# Editing a nanobody against a DUF5405 domain-containing protein from Bacillales

Target sequence: MNNTILKSNKNTYFVKYPINAHCEAEEILGYPITQLNDKNAGMFTFRTLMYVGLKYAGKVVPMEQAGDIMQEVIADKGMEYFTNEISKAISKSLTQQNNNTYKHNNGKKR

Starting nanobody: EVQLVESGGGLVQAGGSLRLSCVASGITLEYRYVAWYRQPPGNERDWVATILLQLTFYADSVKGRFTVSRDNAKNTLYLQMNSLEPEDTATYYCWDSVEDIWGQGTLVTVSS

Folding the sequences together gives this model.
């Protein structure tokens, strides 16, 4: 699974959501990522997703620092950019189990 | 192969409604970040609406008038367009972020 890139004016950040990121996010949020909806996807949810996404891309920071990075990206690129890129990264992780996007050996599921 | 096929476009008077459909084959839409874009005549494609799981996002210009939804059993993405205005005239495309593919588009013309 490739990292998703989040940019600010000054910095480039990487996020990814392997199974362990989903497990950790679920523990923090109290519900699985597959149940995200317009009612539960507030700032706590997106900060949690930023935190675990950074962590499993190799940047372990305290939760408050993940919030500061989230704020930096939003201030520079907008809320729509931030939520869009996080949502794409989650979509890629959820579809990876189908093996239809990432297989390389021309197996029987093509 | 992966395909997205839009339908439901047509000519409608201002204030009217249309529902666009995008039927997917070769992929299952349920977990995918999928979106509607539109291209007005002579202009670039503009983002309209996105859905992932039960999350929905809208461009400011359509918020409150358009609703994006997905029927997982039919593997179909919808765009319900209400209170249509002449500036909504465009070819509407559905897009899948994972495969980075587009449908062929469906034309919506809103007359005064």
């Amino acid at each position: 699974m490739n990292n998703t890139i989040l940019k600010s004016n000054k910095n480039t950040y990487f996020v990814k959501y392997p199974i362990n990121a989903h497990c950790e996010a679920e523990e923090i949020l109290g519900y699985p990522i597959t149940q995200l909806n317009d009612k539960n996807a507030g700032m706590f949810t997106f900060r949690t997703l930023m935190y675990v996404g950074l962590k499993y891309a190799g940047k372990v920071v305290p939760m408050e620092q993940a919030g500061d990075i989230m704020q930096e990206v939003i201030a520079d690129k907008g809320m729509e950019y931030f939520t869009n890129e996080i949502s794409k990264a989650i979509s890629k992780s959820l579809t990876q189990q189908n093996n239809n996007t990432y297989k390389h050996n021309n197996g029987k599921k093509r | 192969e992966v395909q997205l096929v839009e339908s439901g476009g047509g000519l409608v008077q201002a204030g009217g409604s249309l529902r666009l459909s995008c039927v997917a084959s070769g992929i299952t839409l349920e977990y995918r970040y999928v979106a509607w874009y539109r291209q007005p005549p002579g202009n670039e494609r503009d983002w309209v609406a996105t859905i992932l799981l039960q999350l929905t996002f809208y461009a400011d210009s359509v918020k409150g008038r358009f609703t994006v939804s997905r029927d997982n059993a039919k593997n179909t993405l919808y765009l319900q367009m209400n209170s249509l205005e002449p500036e909504d005239t465009a070819t509407y495309y559905c897009w899948d972020s994972v495969e980075d593919i587009w449908g062929q588009g469906t034309l919506v013309t809103v007359s005064s």

The site combines a helical face of the target, from Glu80 to Thr95, with a loop around Thr34 to Asp38. The nanobody's CDR1 lies along the helical face, while CDR2 reaches both parts. Residues are numbered sequentially along each chain, not by an antibody scheme.

All structures and outcomes here are computed predictions, not laboratory measurements. Each mutant edits the nanobody and is compared with the baseline, the best design so far.

## Histidine in place of Arg32, phenylalanine in place of Leu52

Arg32 in CDR1 rests on target Thr95, and Leu52 in CDR2 meets target Ser87, Ile90 and Ser91. The mutant is predicted to bind more tightly and becomes the baseline. His32 and Phe52 keep those contacts, Phe52 adds target Leu94, and binder Val98 reaches Thr95. The phenyl ring may cover this partly hydrophobic patch better, though either edit could be responsible.

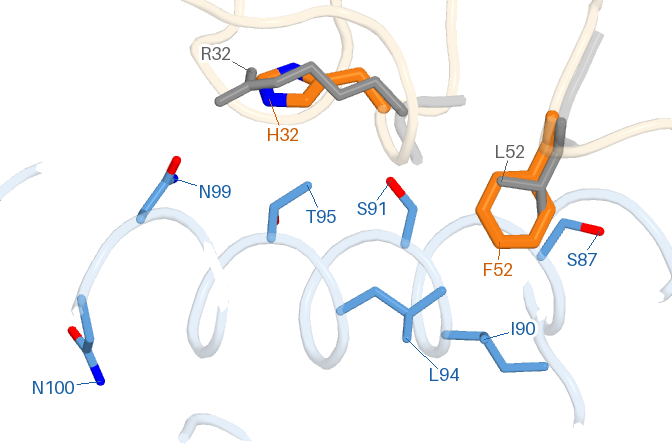
His32 and Phe52 near target Ser87, Ile90, Leu94 and Thr95, with old side chains gray, new ones orange and target residues blue. Each close-up shows one of several predicted models, with close polar atoms joined by dashes; the description keeps to bonds found in a majority of the models.

## Valine in place of Tyr31, lysine in place of Leu53

Tyr31 touches target Leu94 and Asn98, and its backbone hydrogen-bonds to Ser91. Leu53 lies against target Thr34, Leu36 and Leu94. The calculation strongly disfavors this pair and finds no reliable pose. Losing a ring and bringing charge among leucines could both be costly.

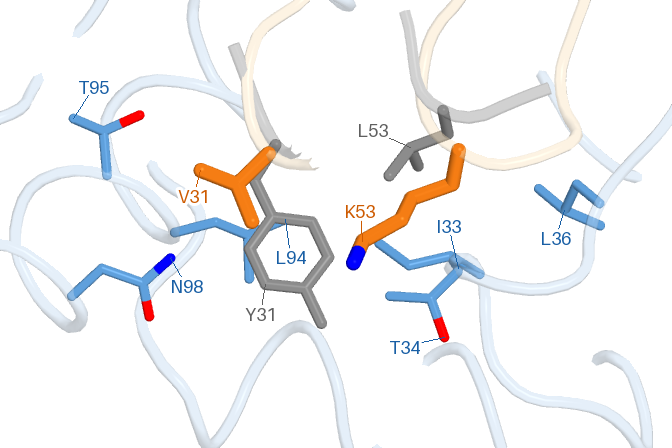
Val31 and Lys53 with target Thr34, Leu36, Leu94 and Asn98.

## Tyrosine in place of Phe52, serine in place of Thr56

Phe52 covers the patch around target Ile90, while Thr56 hydrogen-bonds to target Asp38 through both backbone and side chain. Predicted binding is much weaker. With no dependable pose, a poorly accommodated tyrosine hydroxyl is only one possible explanation.

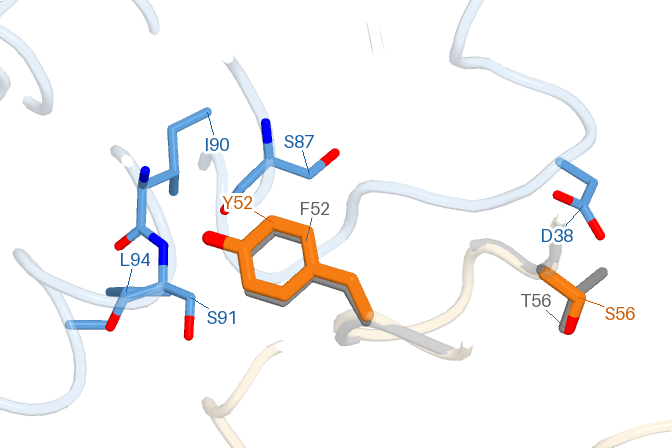
Tyr52 and Ser56, laid onto the baseline pose, with target Asp38, Ile90 and Leu94.

## Threonine in place of Val34, glycine in place of Gln54

Binder Val34 has no steady target contact. Gln54 touches target Asn37 and forms a backbone-to-backbone hydrogen bond with Leu36. The calculation favors the mutant, and both edits join the baseline.

Gly54 bonds to the backbones of target Leu36 and Asp38, and binder Tyr31 gains target Thr34. The binder's own Thr34 stays out of the interface. Glycine's flexibility may let the loops pair more closely, but its effect is not isolated.

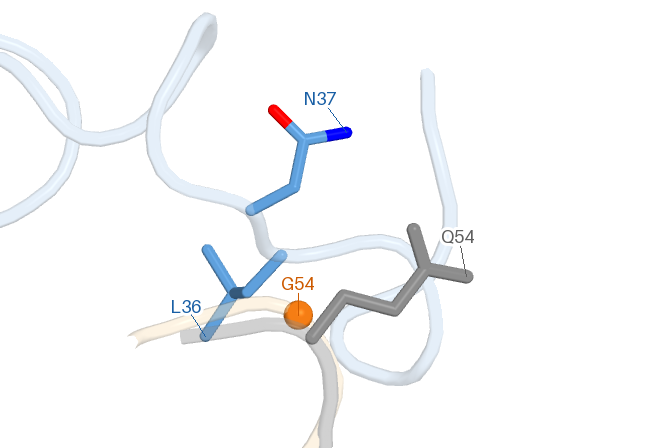
Gly54 beside target Leu36 and Asn37.

## Leucine in place of Phe52, glutamate in place of Gly54

Phe52 extends to target Leu94, and Gly54 pairs with target Leu36 and Asp38. This mutant is predicted to bind more weakly. Leu52 falls short of Leu94, and Glu54 touches target Asn37 but lacks the Asp38 bond. Binder Leu55 gains target Ala41, while Tyr31 loses target Thr34. Undoing the recently gained contacts probably explains the decline.

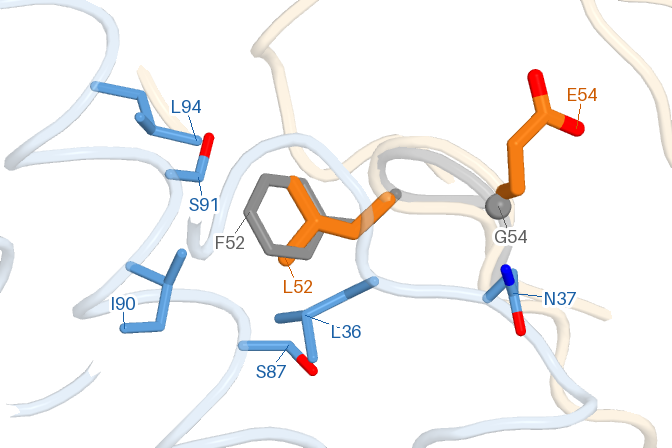
Leu52 and Glu54 with target Leu36, Asn37, Ile90 and Leu94.

## Tyrosine in place of Ser97

Ser97 in CDR3 makes no consistent contact with the target. Tighter binding is predicted, so the edit enters the baseline. Tyr97 lies against target Lys88, probably because its ring can reach the lysine's long hydrocarbon stem where serine cannot.

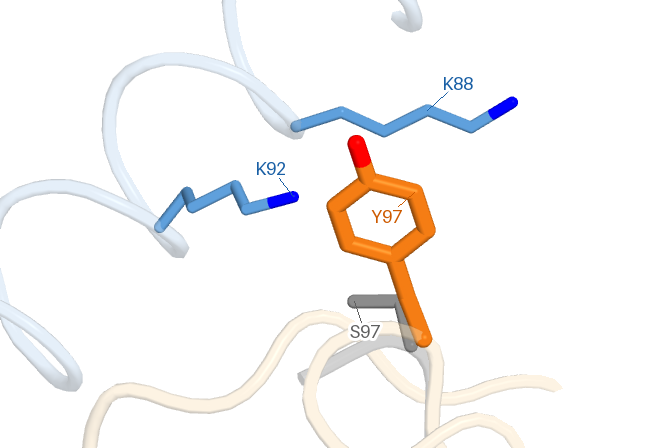
Tyr97 near target Lys88 and Lys92.

## Aspartate in place of Tyr33, arginine in place of Tyr58

Tyr33 lies over target Asn84, Ser87 and Lys88, hydrogen-bonding to Asn84 and, by its backbone, to Ser91. Tyr58 only grazes target Glu80. The pair is strongly disfavored by the calculation.

Asp33 leaves Asn84 to binder Thr50 and bonds to target Ser87 and the Lys88 backbone, while Arg58 remains peripheral. The new polar contacts seem a poor exchange for an aromatic ring.

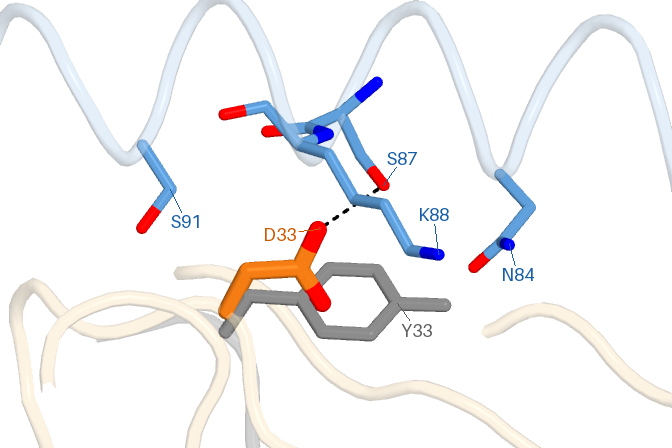
Asp33 with target Asn84, Ser87, Lys88 and Ser91.

## Glutamine in place of His32, tryptophan in place of Leu53

His32 contacts target Thr95, and Leu53 contacts target Thr34 and Leu36. The mutant is predicted to bind far more weakly. Gln32 scarcely reaches Thr95, whereas Trp53 adds target Ile33, Ile90 and Leu94. More contact need not mean a better fit: the indole may crowd this space, or the histidine may be missed.

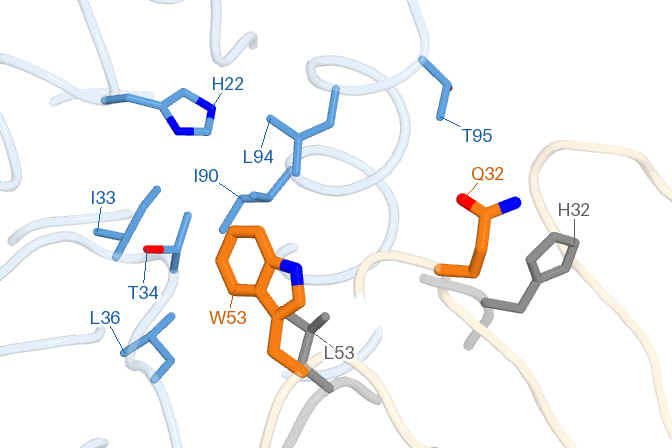
Gln32 and Trp53 with target Ile33, Leu36, Leu94 and Thr95.

## Tryptophan in place of Phe52

Phe52 sits against target Ser87, Ile90, Ser91 and Leu94. The calculation heavily disfavors this edit. Trp52 trades Leu94 for target Leu36, and binder Leu53 picks up target Ile33. The larger ring probably cannot settle where phenylalanine does.

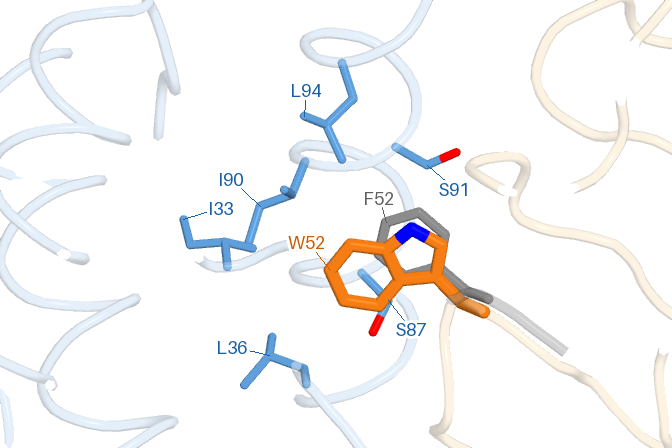
Trp52 among target Leu36, Ser87, Ile90 and Leu94.

## Phenylalanine in place of Leu55

Leu55 leans on Leu36 and Asn37 in the target loop. Predicted binding weakens. Phe55 adds target Asp38, Ala41 and Phe46, and binder Tyr97 reaches target Lys92. However, Leu53 loses target Leu36, and Thr56 loses its hydrogen bonds to Asp38. The extra bulk appears to displace more useful interactions.

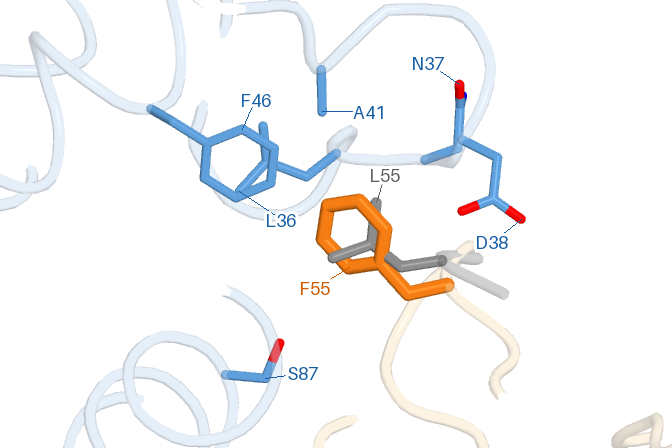
Phe55 with target Leu36, Asp38, Ala41 and Phe46.

## Tyrosine in place of Phe52, glutamate in place of Thr56

Phe52 spans the target helix from Ser87 to Leu94, and Thr56 holds target Asp38. Much weaker binding is predicted. Tyr52 bonds to the backbone of target Ser91 but loses Leu94, while Tyr97 gains target Lys92. Glu56 has no stable contact, and Gly54 also loses its Asp38 bond. Repulsion between glutamate and aspartate plausibly contributes.

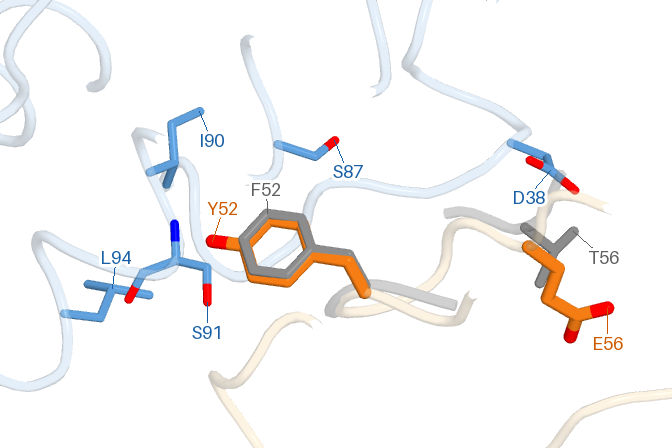
Tyr52 and Glu56 with target Asp38, Ser91 and Leu94.

## Phenylalanine in place of His32

His32 rests against target Thr95. The edit is disfavored by the calculation. Phe32 still touches Thr95, and binder Tyr97 adds target Lys92, so the contacts do not explain the result.

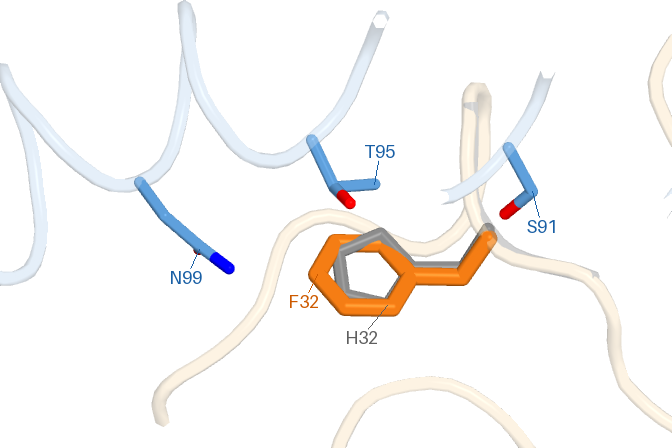
Phe32 near target Ser91, Thr95 and Asn99.

## Tryptophan in place of Leu53, arginine in place of Thr56

Both old residues engage the target loop, Leu53 at Thr34 and Leu36, and Thr56 at Asp38. Predicted binding falls sharply, and no trustworthy pose emerges. Although arginine complements aspartate in charge, these large side chains may prevent close pairing of the loops.

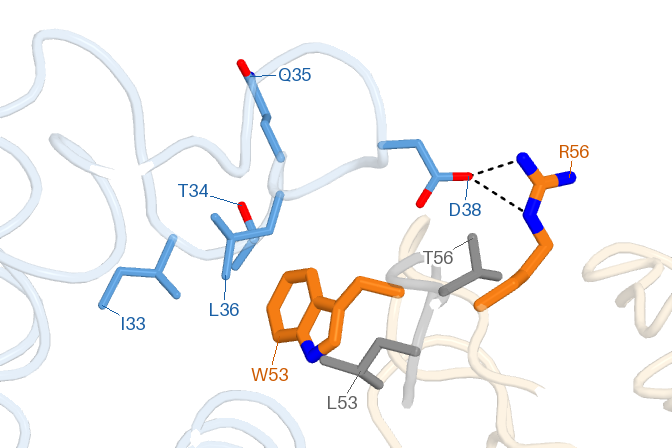
Trp53 and Arg56 with target Thr34, Leu36 and Asp38.

## Leucine in place of His32, asparagine in place of Phe52

His32 meets target Thr95, and Phe52 covers target Ile90 and its helical neighbors. This mutant is strongly disfavored by the calculation.

The pose shifts, leaving Leu32 without a steady partner and Asn52 hydrogen-bonded to target Thr83, Asn84 and Ser87. Binder Tyr33, Leu53 and Phe57 lose their links to target Ser91, Thr34 and Thr83, respectively. A small polar residue probably cannot hold the hydrophobic patch.

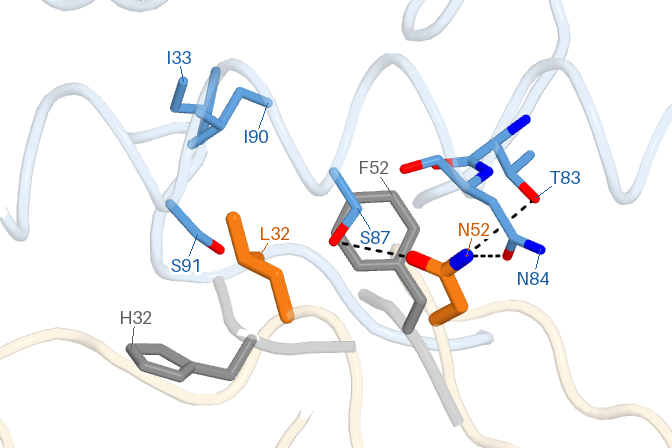
Leu32 and Asn52 with target Thr83, Asn84 and Ser87, the old binder laid onto the new pose.

## Serine in place of Tyr33

Tyr33 spans target Asn84, Ser87 and Lys88. The mutant is expected to bind more weakly. Ser33 bonds to Ser87 and keeps the backbone bond to target Ser91, but gives up Asn84 and Lys88. The pose moves: binder Thr50, Leu53 and Phe57 gain target Asn84, Ile33 and Phe46, respectively, while Val98 loses target Thr95. This suggests that the tyrosine helps seat the nanobody.

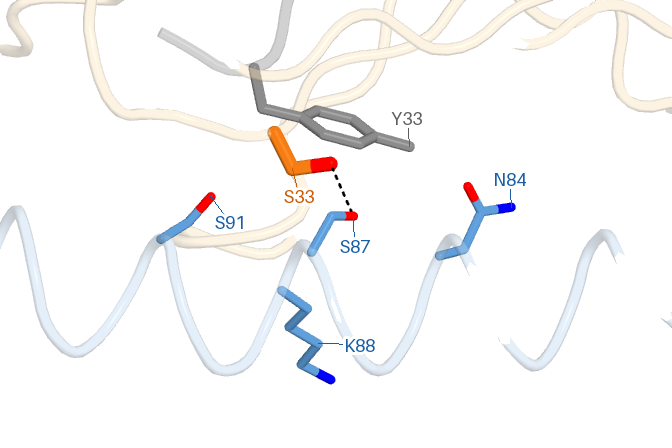
Ser33 with target Asn84, Ser87, Lys88 and Ser91.

## Phenylalanine in place of Tyr33, valine in place of Leu55

Tyr33 hydrogen-bonds to target Asn84, and Leu55 touches target Leu36 and Asn37. The calculation disfavors the pair by a wide margin. Phe33 retains the ring contacts without the Asn84 bond, and Val55 keeps its partners and adds target Ala41. The missing hydroxyl may matter, but serine at 33 costs less, so valine may share the blame.

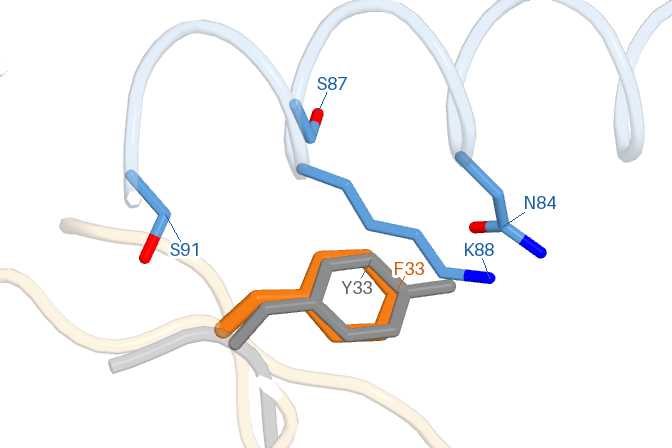
Phe33 with target Asn84, Ser87, Lys88 and Ser91.

## Phenylalanine in place of Tyr58

Tyr58 makes only glancing contact with target Glu80. Predicted binding is essentially unchanged, and the baseline keeps tyrosine. Phe58 is equally peripheral, suggesting that the hydroxyl contributes little.

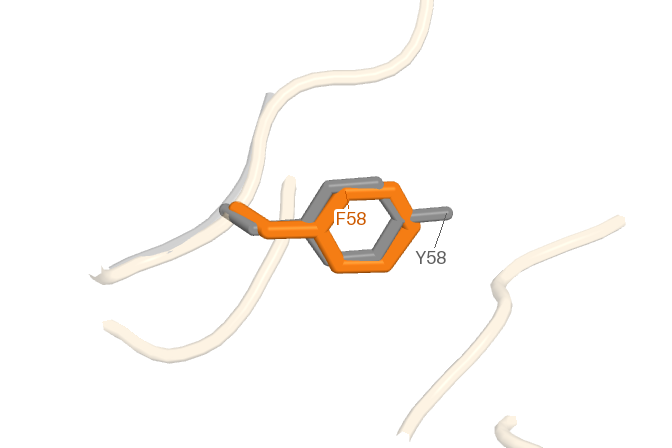
Phe58, with no target residue close enough to draw.

## Aspartate in place of Tyr31, tryptophan in place of Phe52

Tyr31 touches target Thr34 and Leu94, and Phe52 shares the Leu94 patch. The mutant is predicted to bind much more weakly, and its pose is uncertain. Trp52 is already very costly alone, so the aspartate's effect cannot be separated.

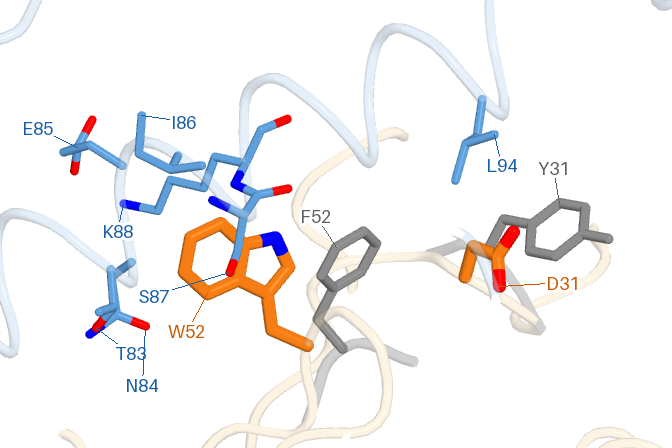
Asp31 and Trp52, laid onto the baseline pose, with target Asn84, Ser87, Lys88 and Leu94.

## The resulting design

The best design carries histidine in place of Arg32, threonine in place of Val34, phenylalanine in place of Leu52, glycine in place of Gln54 and tyrosine in place of Ser97. It is predicted to bind far more tightly than the starting nanobody, with a confidently modelled interface.

Final sequence: EVQLVESGGGLVQAGGSLRLSCVASGITLEYHYTAWYRQPPGNERDWVATIFLGLTFYADSVKGRFTVSRDNAKNTLYLQMNSLEPEDTATYYCWDYVEDIWGQGTLVTVSS

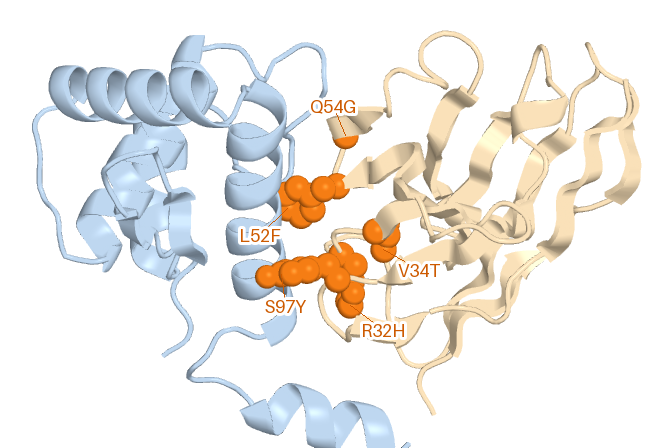
The final complex, with the target pale blue, the binder pale orange and side chains that differ from the start as orange spheres.

## What this target wants from a binder

On the helical face, the predictions favor aromatic rings of the appropriate size: phenylalanine at binder position 52 against target Ile90 and Leu94, tyrosine at 33 across target Asn84 to Lys88, and tyrosine at 97 on Lys88. Binder Tyr31 and His32 extend the interface over target Leu94 and Thr95.

Along the target loop, they favor compact residues: glycine at binder position 54 for backbone pairing, leucines at 53 and 55 around target Leu36, and threonine at 56 to hydrogen-bond with target Asp38. The preferences at 31, 53, 54 and 56 are less certain because they rest on paired edits.

The predictions argue against tryptophan or polar groups at 52, small side chains at 33, added bulk at 53 or 55, and charge at 56. Extra contacts are a poor guide here, particularly when they come at the expense of the bonds to target Asp38 or the packing against target Leu94.